User: The target is an archaeal RelE/StbE family mRNA interferase toxin, from a type II toxin-antitoxin system: MKYKIKTTKPFEKDFKNSNKNIREIAINKIEKLRNNPHSFKRLHGSLKGKYSLRVGEYRIVYAIDDDKKEVILYCLSHRKKVYERV

The starting binder is an antibody Fv: VH: EVKLVESGGGLVQPGGSLRLSCATSGFTFKNYHMAWVRQPPGKALEWLAFISESGPVVTTDYSASVKGRFTISRDNSQSILYLQMNTLRAEDSATYYCARLDKKVGSYAYWGQGTLVTVSA VL: QVLMTQTPLSLPVSLGDQASISCRSSQSLLDDDDINVLEWYLQKPGQSPKLLIYKASNRFSGVPDRFSGSGSGTDFTLKISRVEAEDLGVYYCFQDYGGEHTFGGGTKLEIK

Predicted structure:
């Protein structure tokens, strides 16, 4: 069952500002979310209900809407800054 | 002054249904994660359900004990959290609390006083 | 599913004693950022639960410094350095990291 990938303006800004290597890895990793978005790390605290996809030293924070079969990409942040964005 | 007030508890027969409400005030309700937690008389706390703040996606999660029977929902225009409880069983008898997550610490820092649900034949 | 086991189930004390409550999880609560995702709550008789400790060792606002949390991974401890009457009640550990959100079974702190 495939999920549709949706982006947000913050994610798009982060993606454009990242270097080429990170963008290429991110594209490949995001495709894995279409088939199995629940298999990656659950987040806690202020990011409860969201998930984290590892991209090198960076993380894609995302949410899953199972009813609409959608994955919403919130940001692409360095691992140390993920909780600071809230 | 964050305020959470549960209501809608009462006596119900097995197999019946009940909807609990949690009226909230003192904060911008749509921006906060919420949960339901119950406690059978004389027993431990049991987390039941979670609903996220109302971003682009509202996510929910349920304990295995209530999944498929209970539904958590929110009405952001009225600032009310709901728990729809169907197919009630004797083991669902408990005090039901609503709780709000504190954004800074990421933990359930705010709780209502609870509403009692009794399921008896 | 993450199981949370508290010991002891009941802890009788005299006022002024030190109390120590143990919580063990069936899997590690240490996240990728070395944060232990473990909380402690107190429920006084006839009251709603109150948050005491978050991230294993941080006191929530207004919690007296006689309360301290420690531990890492799967083993956690809550200590009360000098028990006061207002500290009596049931203590719960709680996790929301390793699967479903789960409370421990509770530890009742009561007077001898």
């Amino acid at each position: 069952m495939k999920y549709k990938i949706k982006t947000t303006k913050p994610f798009e800004k982060d993606f454009k500002n990242s270097n080429k290597n990170i963008r290429e890895i991110a594209i490949n990793k995001i495709e894995k979310l279409r088939n199995n978005p629940h298999s990656f790390k659950r987040l806690h605290g202020s990011l409860k209900g969201k998930y984290s996809l590892r991209v090198g030293e960076y993380r894609i924070v995302y949410a899953i809407d199972d009813d609409k079969k959608e994955v919403i990409l919130y940001c692409l942040s360095h691992r140390k800054k993920v909780y600071e964005r809230v | 002054e964050v305020k959470l007030v549960e209501s809608g508890g009462g006596l119900v027969q097995p197999g019946g249904s009940l909807r609990l409400s949690c009226a909230t005030s003192g904060f911008t309700f749509k921006n906060y994660h919420m949960a339901w937690v119950r406690q059978p008389p004389g027993k431990a706390l049991e987390w039941l359900a979670f609903i996220s703040e109302s971003g682009p996606v509202v996510t929910t999660d349920y304990s295995a004990s209530v999944k498929g029977r209970f539904t958590i929902s929110r009405d952001n225009s009225q600032s009310i959290l709901y728990l729809q409880m169907n197919t009630l069983r004797a083991e669902d008898s408990a005090t039901y609390y609503c709780a709000r997550l504190d954004k800074k610490v990421g933990s359930y820092a705010y709780w209502g006083q609870g509403t009692l649900v009794t399921v008896s034949a | 599913q993450v199981l949370m086991t508290q010991t002891p189930l009941s802890l009788p004390v005299s006022l002024g004693d030190q109390a120590s409550i143990s919580c063990r999880s069936s899997q590690s609560l240490l996240d990728d950022d070395d944060i232990n995702v473990l909380e402690w709550y107190l429920q006084k008789p006839g009251q709603s639960p109150k948050l005491l400790i978050y991230k294993a060792s941080n006191r929530f606002s207004g919690v007296p410094d006689r309360f301290s949390g420690s531990g890492s991974g799967t083993d956690f401890t809550l200590k009360i350095s000098r028990v006061e009457a207002e500290d009596l009640g049931v203590y719960y550990c709680f996790q929301d990291y390793g699967g479903e959100h789960t409370f421990g079974g509770g530890t009742k702190l009561e007077i001898k």

Where do they meet?

Model: Mainly at the target's basic loop from Lys41 to Lys50, with further contacts at Arg79 and on strands around Ala63 and Ile72. Residues marked heavy or light are the antibody's, numbered sequentially along each chain; all others are the target's. Every structure and outcome here is a computed prediction, with no binding measured.

User: What does light p.Val37Glu do? This CDR-L1 valine rests against His44.

Model: The candidate ranks lower than the starting design, which remains the baseline. The model cannot place the complex reliably, so the new contacts are unknown. Possibly a charge is costly in a spot suited to a small nonpolar group.

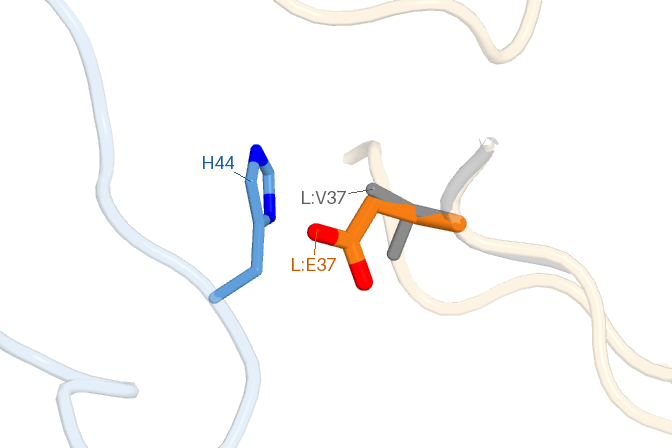
Light p.Val37Glu beside His44, with the old side chain gray, the new one orange and target residues blue. Dashes in these pictures mark polar contacts in a single prediction; the text counts only contacts that most of the models share.

User: And heavy p.Val57Trp, in CDR-H2? The valine lies against Ala63, Ile64, Asp65 and Ile72.

Model: It is expected to reduce affinity, so valine stays. No dependable binding arrangement emerges. Tryptophan may be too bulky to sit against these strands.

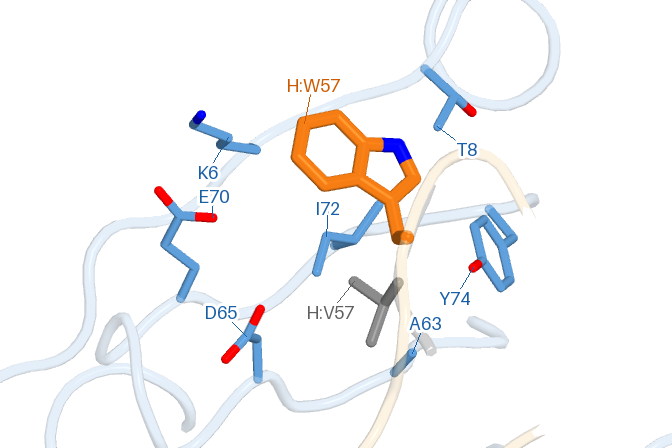
Heavy p.Val57Trp with nearby target residues, including Ala63, Asp65 and Ile72.

User: Heavy Gly106, in CDR-H3, only grazes Gly45, Ser46 and Lys48. What about p.Gly106Tyr?

Model: This scores below the baseline and is dropped. The modelled complex is too uncertain to read contacts from, but glycine may be what lets the target loop come so close.

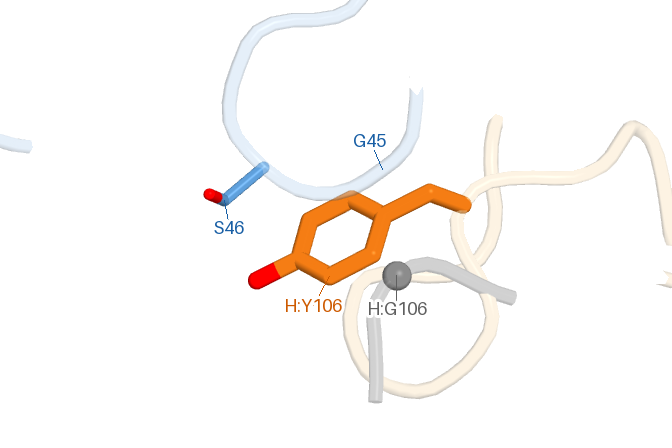
Heavy p.Gly106Tyr near Gly45 and Ser46.

User: Light Asp31, in CDR-L1, hydrogen-bonds to His44. How does p.Asp31Asn fare?

Model: Predicted affinity is essentially unchanged, and aspartate stays. Asparagine keeps the hydrogen bond, which apparently needs no charge. Elsewhere, the heavy Gly106 backbone gains a hydrogen bond to Lys48, while heavy Val57 loses Ala63 and light Tyr97 stops leaning on His44.

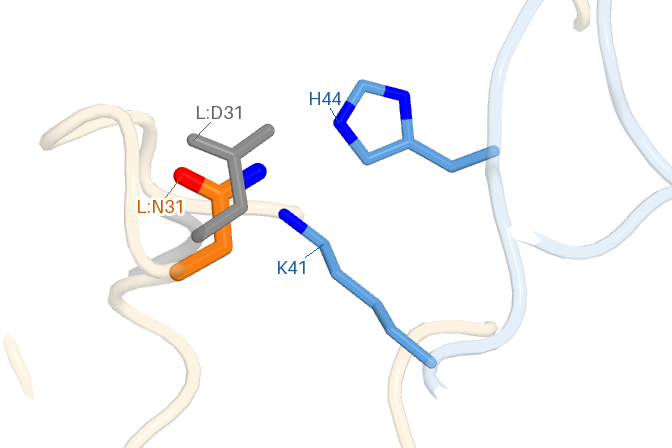
Light p.Asp31Asn with Lys41 and His44.

User: What about light p.Gly99Pro? That CDR-L3 glycine has no consistent contact with the target.

Model: It ranks higher and becomes the baseline. Proline settles against Arg42, and light Asp31 gains a salt bridge to Lys41, although heavy Val57 loses Ile72. The ring probably helps by adding contact surface and stiffening a flexible loop.

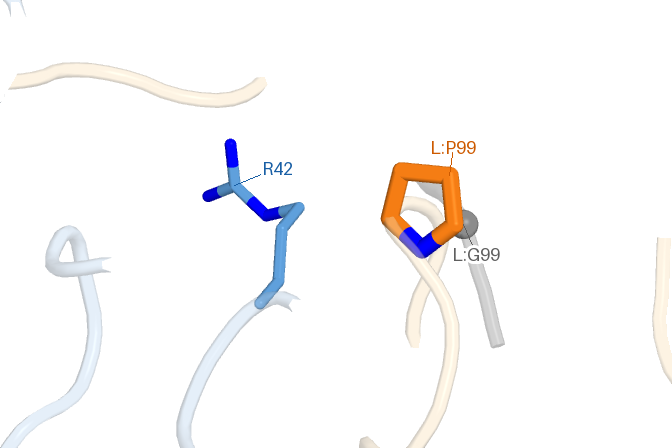
Light p.Gly99Pro beside Arg42.

User: In the same loop, light His101 sits against Lys48. What happens with p.His101Ser?

Model: Predicted affinity is higher, so serine is carried forward with light Pro99. It hydrogen-bonds to Lys48, and a small hydroxyl plausibly suits the lysine's charged tip better than a bulky ring. Heavy Leu101 shifts from Lys48 to Ser46, and light Asp96 stops nestling against Lys48 but keeps its salt bridge. Light Asp31 and Asp32 gain close contact with His44 and Lys41, respectively.

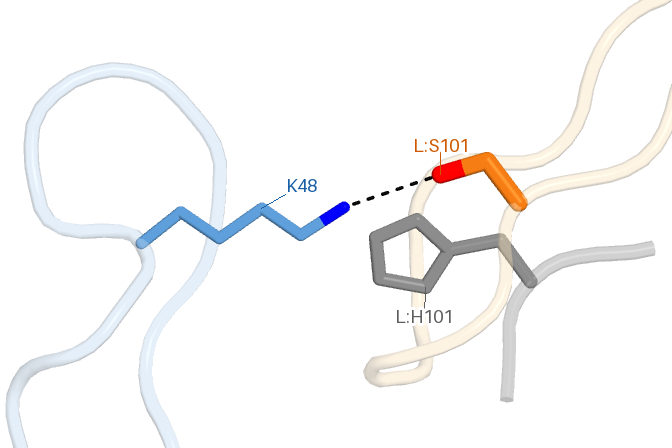
Light p.His101Ser beside Lys48.

User: Heavy Glu53, in CDR-H2, forms a salt bridge with Lys50. How does p.Glu53Asp compare?

Model: It scores below the baseline, which keeps glutamate. The salt bridge survives, but heavy Leu101 loses Ser46. The shorter side chain may reach Lys50 only at some cost to the surrounding fit.

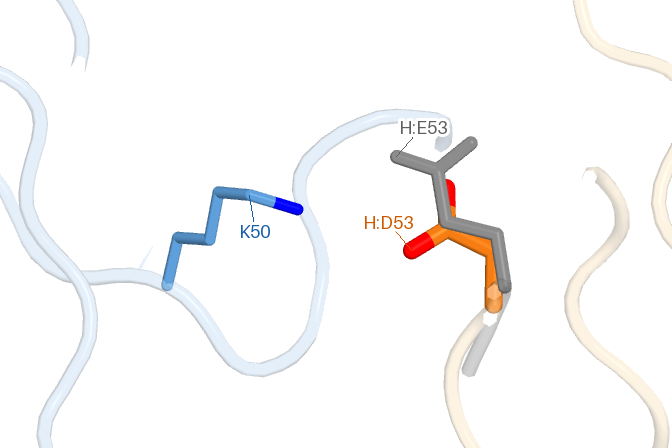
Heavy p.Glu53Asp beside Lys50.

User: And heavy p.Glu53Asn, replacing the same partner of Lys50?

Model: Predicted affinity is far lower, and glutamate again stays. Asparagine hardly reaches Lys50, and a hydrogen bond gained between light Asp31 and His44 does not compensate. Taken with the aspartate result, this suggests that both charge and length matter.

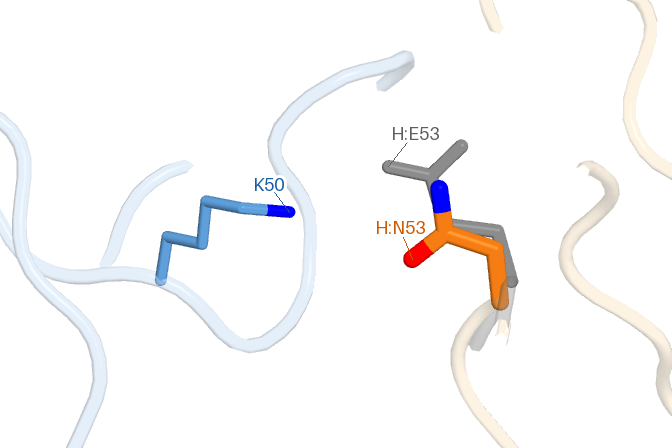
Heavy p.Glu53Asn near Lys50.

User: Heavy Val57 now contacts Ala63, Ile64 and Asp65. What does p.Val57Phe do?

Model: This candidate ranks much lower and is set aside. The model finds no trustworthy placement for the antibody. As with tryptophan, an aromatic ring may need more room than the site offers.

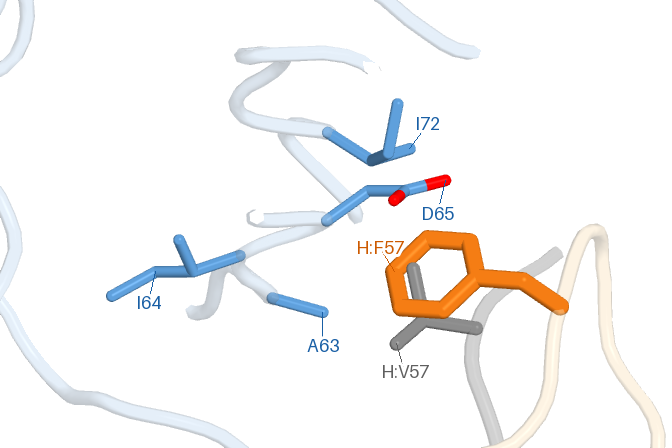
Heavy p.Val57Phe with Ala63, Ile64, Asp65 and Ile72.

User: Light Asp32, in CDR-L1, lies against Lys41. What about p.Asp32Thr?

Model: The substitution is expected to reduce affinity and is not kept. Threonine only brushes Lys41. Losing a negative charge beside this basic patch probably adds to the cost of the looser contact.

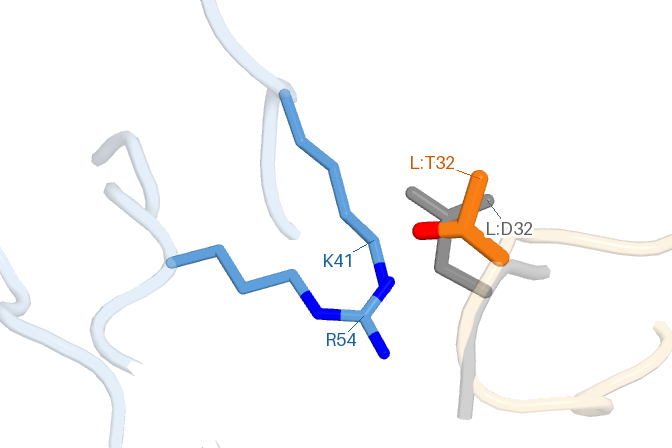
Light p.Asp32Thr with Lys41 and Arg54.

User: Heavy Phe50, in CDR-H2, presses against Lys48. How does p.Phe50Gln do?

Model: It ranks lower, so phenylalanine remains. Glutamine still contacts Lys48, but heavy His33 moves toward that lysine, giving up its contact and backbone hydrogen bond with Ser46. Light Ile35 also loses Tyr83. The ring likely supports the lysine's hydrocarbon stem and keeps neighbouring side chains in position.

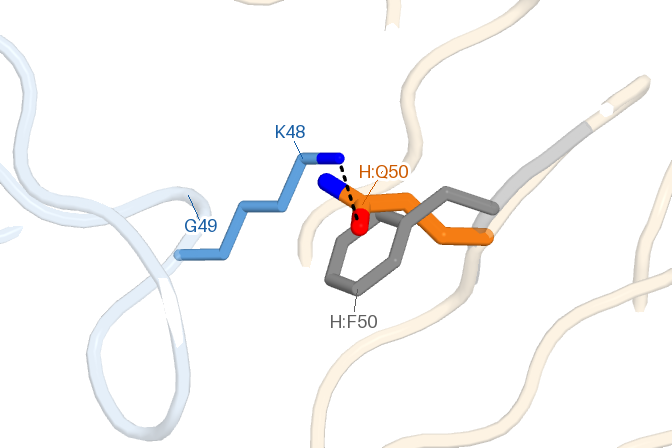
Heavy p.Phe50Gln with Lys48 and Gly49.

User: Light Asp96, in CDR-L3, makes a salt bridge with Lys48. What does p.Asp96Ser do?

Model: It is expected to enhance affinity and joins the baseline. Serine itself only skims His44, but Lys48 now pairs with heavy Asp61 in the framework. His44 gains a hydrogen bond from light Asp31 and contact with light Ile35, while losing its contacts with light Tyr97. The bond from light Ser101 to Lys48 also goes. Removing one acid seems to free the lysine for a better arrangement with another.

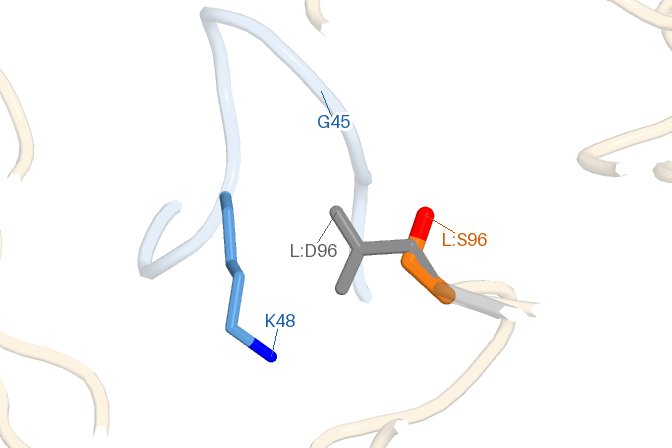
Light p.Asp96Ser with Gly45 and Lys48.

User: Heavy Pro56, in CDR-H2, rests on Ile72. What about p.Pro56His?

Model: The candidate ranks about level with the baseline, so proline stays. Histidine keeps Ile72 and adds both close contact and a hydrogen bond with Tyr74, but heavy Val57 loses Ile64. Gain and loss may cancel.

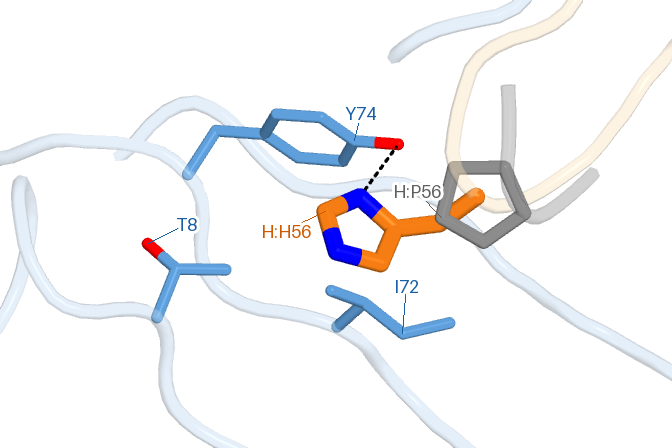
Heavy p.Pro56His with Thr8, Ile72 and Tyr74.

User: Heavy Gly106 now makes only glancing contact with Gly45 and Ser46. What happens with p.Gly106Asp?

Model: It scores far below the baseline, and glycine is retained. Aspartate meets Gly45 and hydrogen-bonds to Ser46, including its backbone. However, light Asp34 loses its salt bridge to Arg79, and light Ile35 loses His44 and Tyr83. Given the tyrosine result too, a side chain here may push the target out of position, outweighing any local bonds.

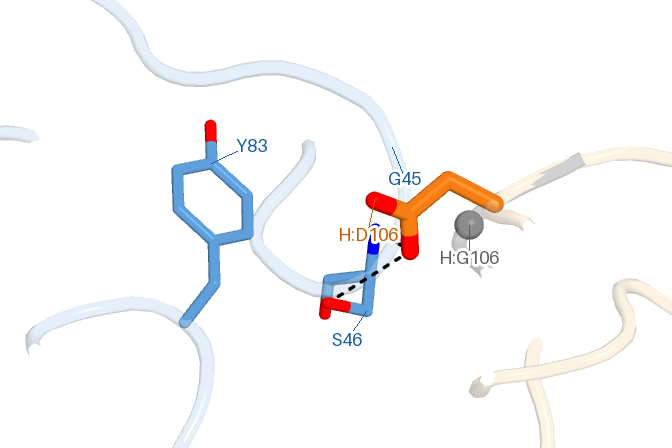
Heavy p.Gly106Asp with Gly45, Ser46 and Tyr83.

User: On the current baseline, heavy Val57 touches Ile64 and Asp65. How does p.Val57Phe fare in this setting?

Model: Predicted affinity is again much lower, and valine stays. This time contacts can be read: phenylalanine lies against Ala63, Ile64 and Asp65, while heavy Thr59 loses Gly49. The ring may prop CDR-H2 away from the target loop, though these contacts alone do not explain so large a drop.

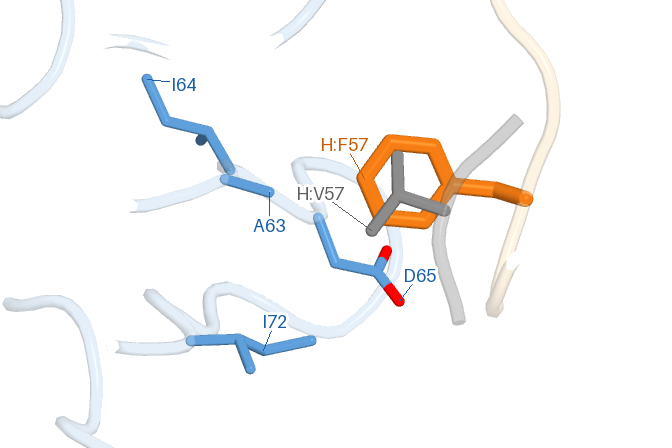
Heavy p.Val57Phe with Ala63, Ile64, Asp65 and Ile72.

User: Which design is best overall?

Model: The one combining light p.Gly99Pro, p.His101Ser and p.Asp96Ser, all in CDR-L3. It ranks far higher than the start, and its interface is predicted with confidence.

Its sequence is: VH: EVKLVESGGGLVQPGGSLRLSCATSGFTFKNYHMAWVRQPPGKALEWLAFISESGPVVTTDYSASVKGRFTISRDNSQSILYLQMNTLRAEDSATYYCARLDKKVGSYAYWGQGTLVTVSA VL: QVLMTQTPLSLPVSLGDQASISCRSSQSLLDDDDINVLEWYLQKPGQSPKLLIYKASNRFSGVPDRFSGSGSGTDFTLKISRVEAEDLGVYYCFQSYGPESTFGGGTKLEIK

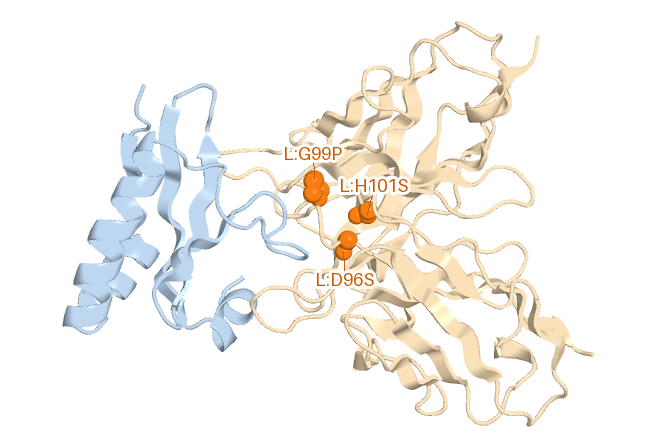
The whole final complex, with the target pale blue, the binder pale orange and side chains that differ from the start as orange spheres.

User: What does this target want from a binder?

Model: The predictions favor a close fit around the loop from Lys41 to Lys50, with carefully placed acids. Lys48 is central, held by the aromatic heavy Phe50, a salt bridge from heavy Asp61, and the backbone of light Gly98 and Pro99. That proline also meets Arg42, and small serines are preferred nearby at light 96 and 101.

Lys50 favors the long, acidic heavy Glu53, and Lys41 favors light Asp32. Light Asp33 pairs with Arg59 and Arg79, and light Asp34 with Arg79, though neither is varied here. His44 takes a hydrogen bond from light 31, where asparagine serves about equally on the starting design, and nonpolar contact from light Ile35 and Val37. Heavy His33 and Leu101 hold Ser46, while the compact heavy Val57 fits against Ile64 and Asp65.

The predictions argue against aromatic bulk at heavy 57, replacing glycine at heavy 106, glutamate at light 37, glutamine at heavy 50, and shortening or neutralizing heavy Glu53. They favor a new bond only when the rest of the interface stays well seated.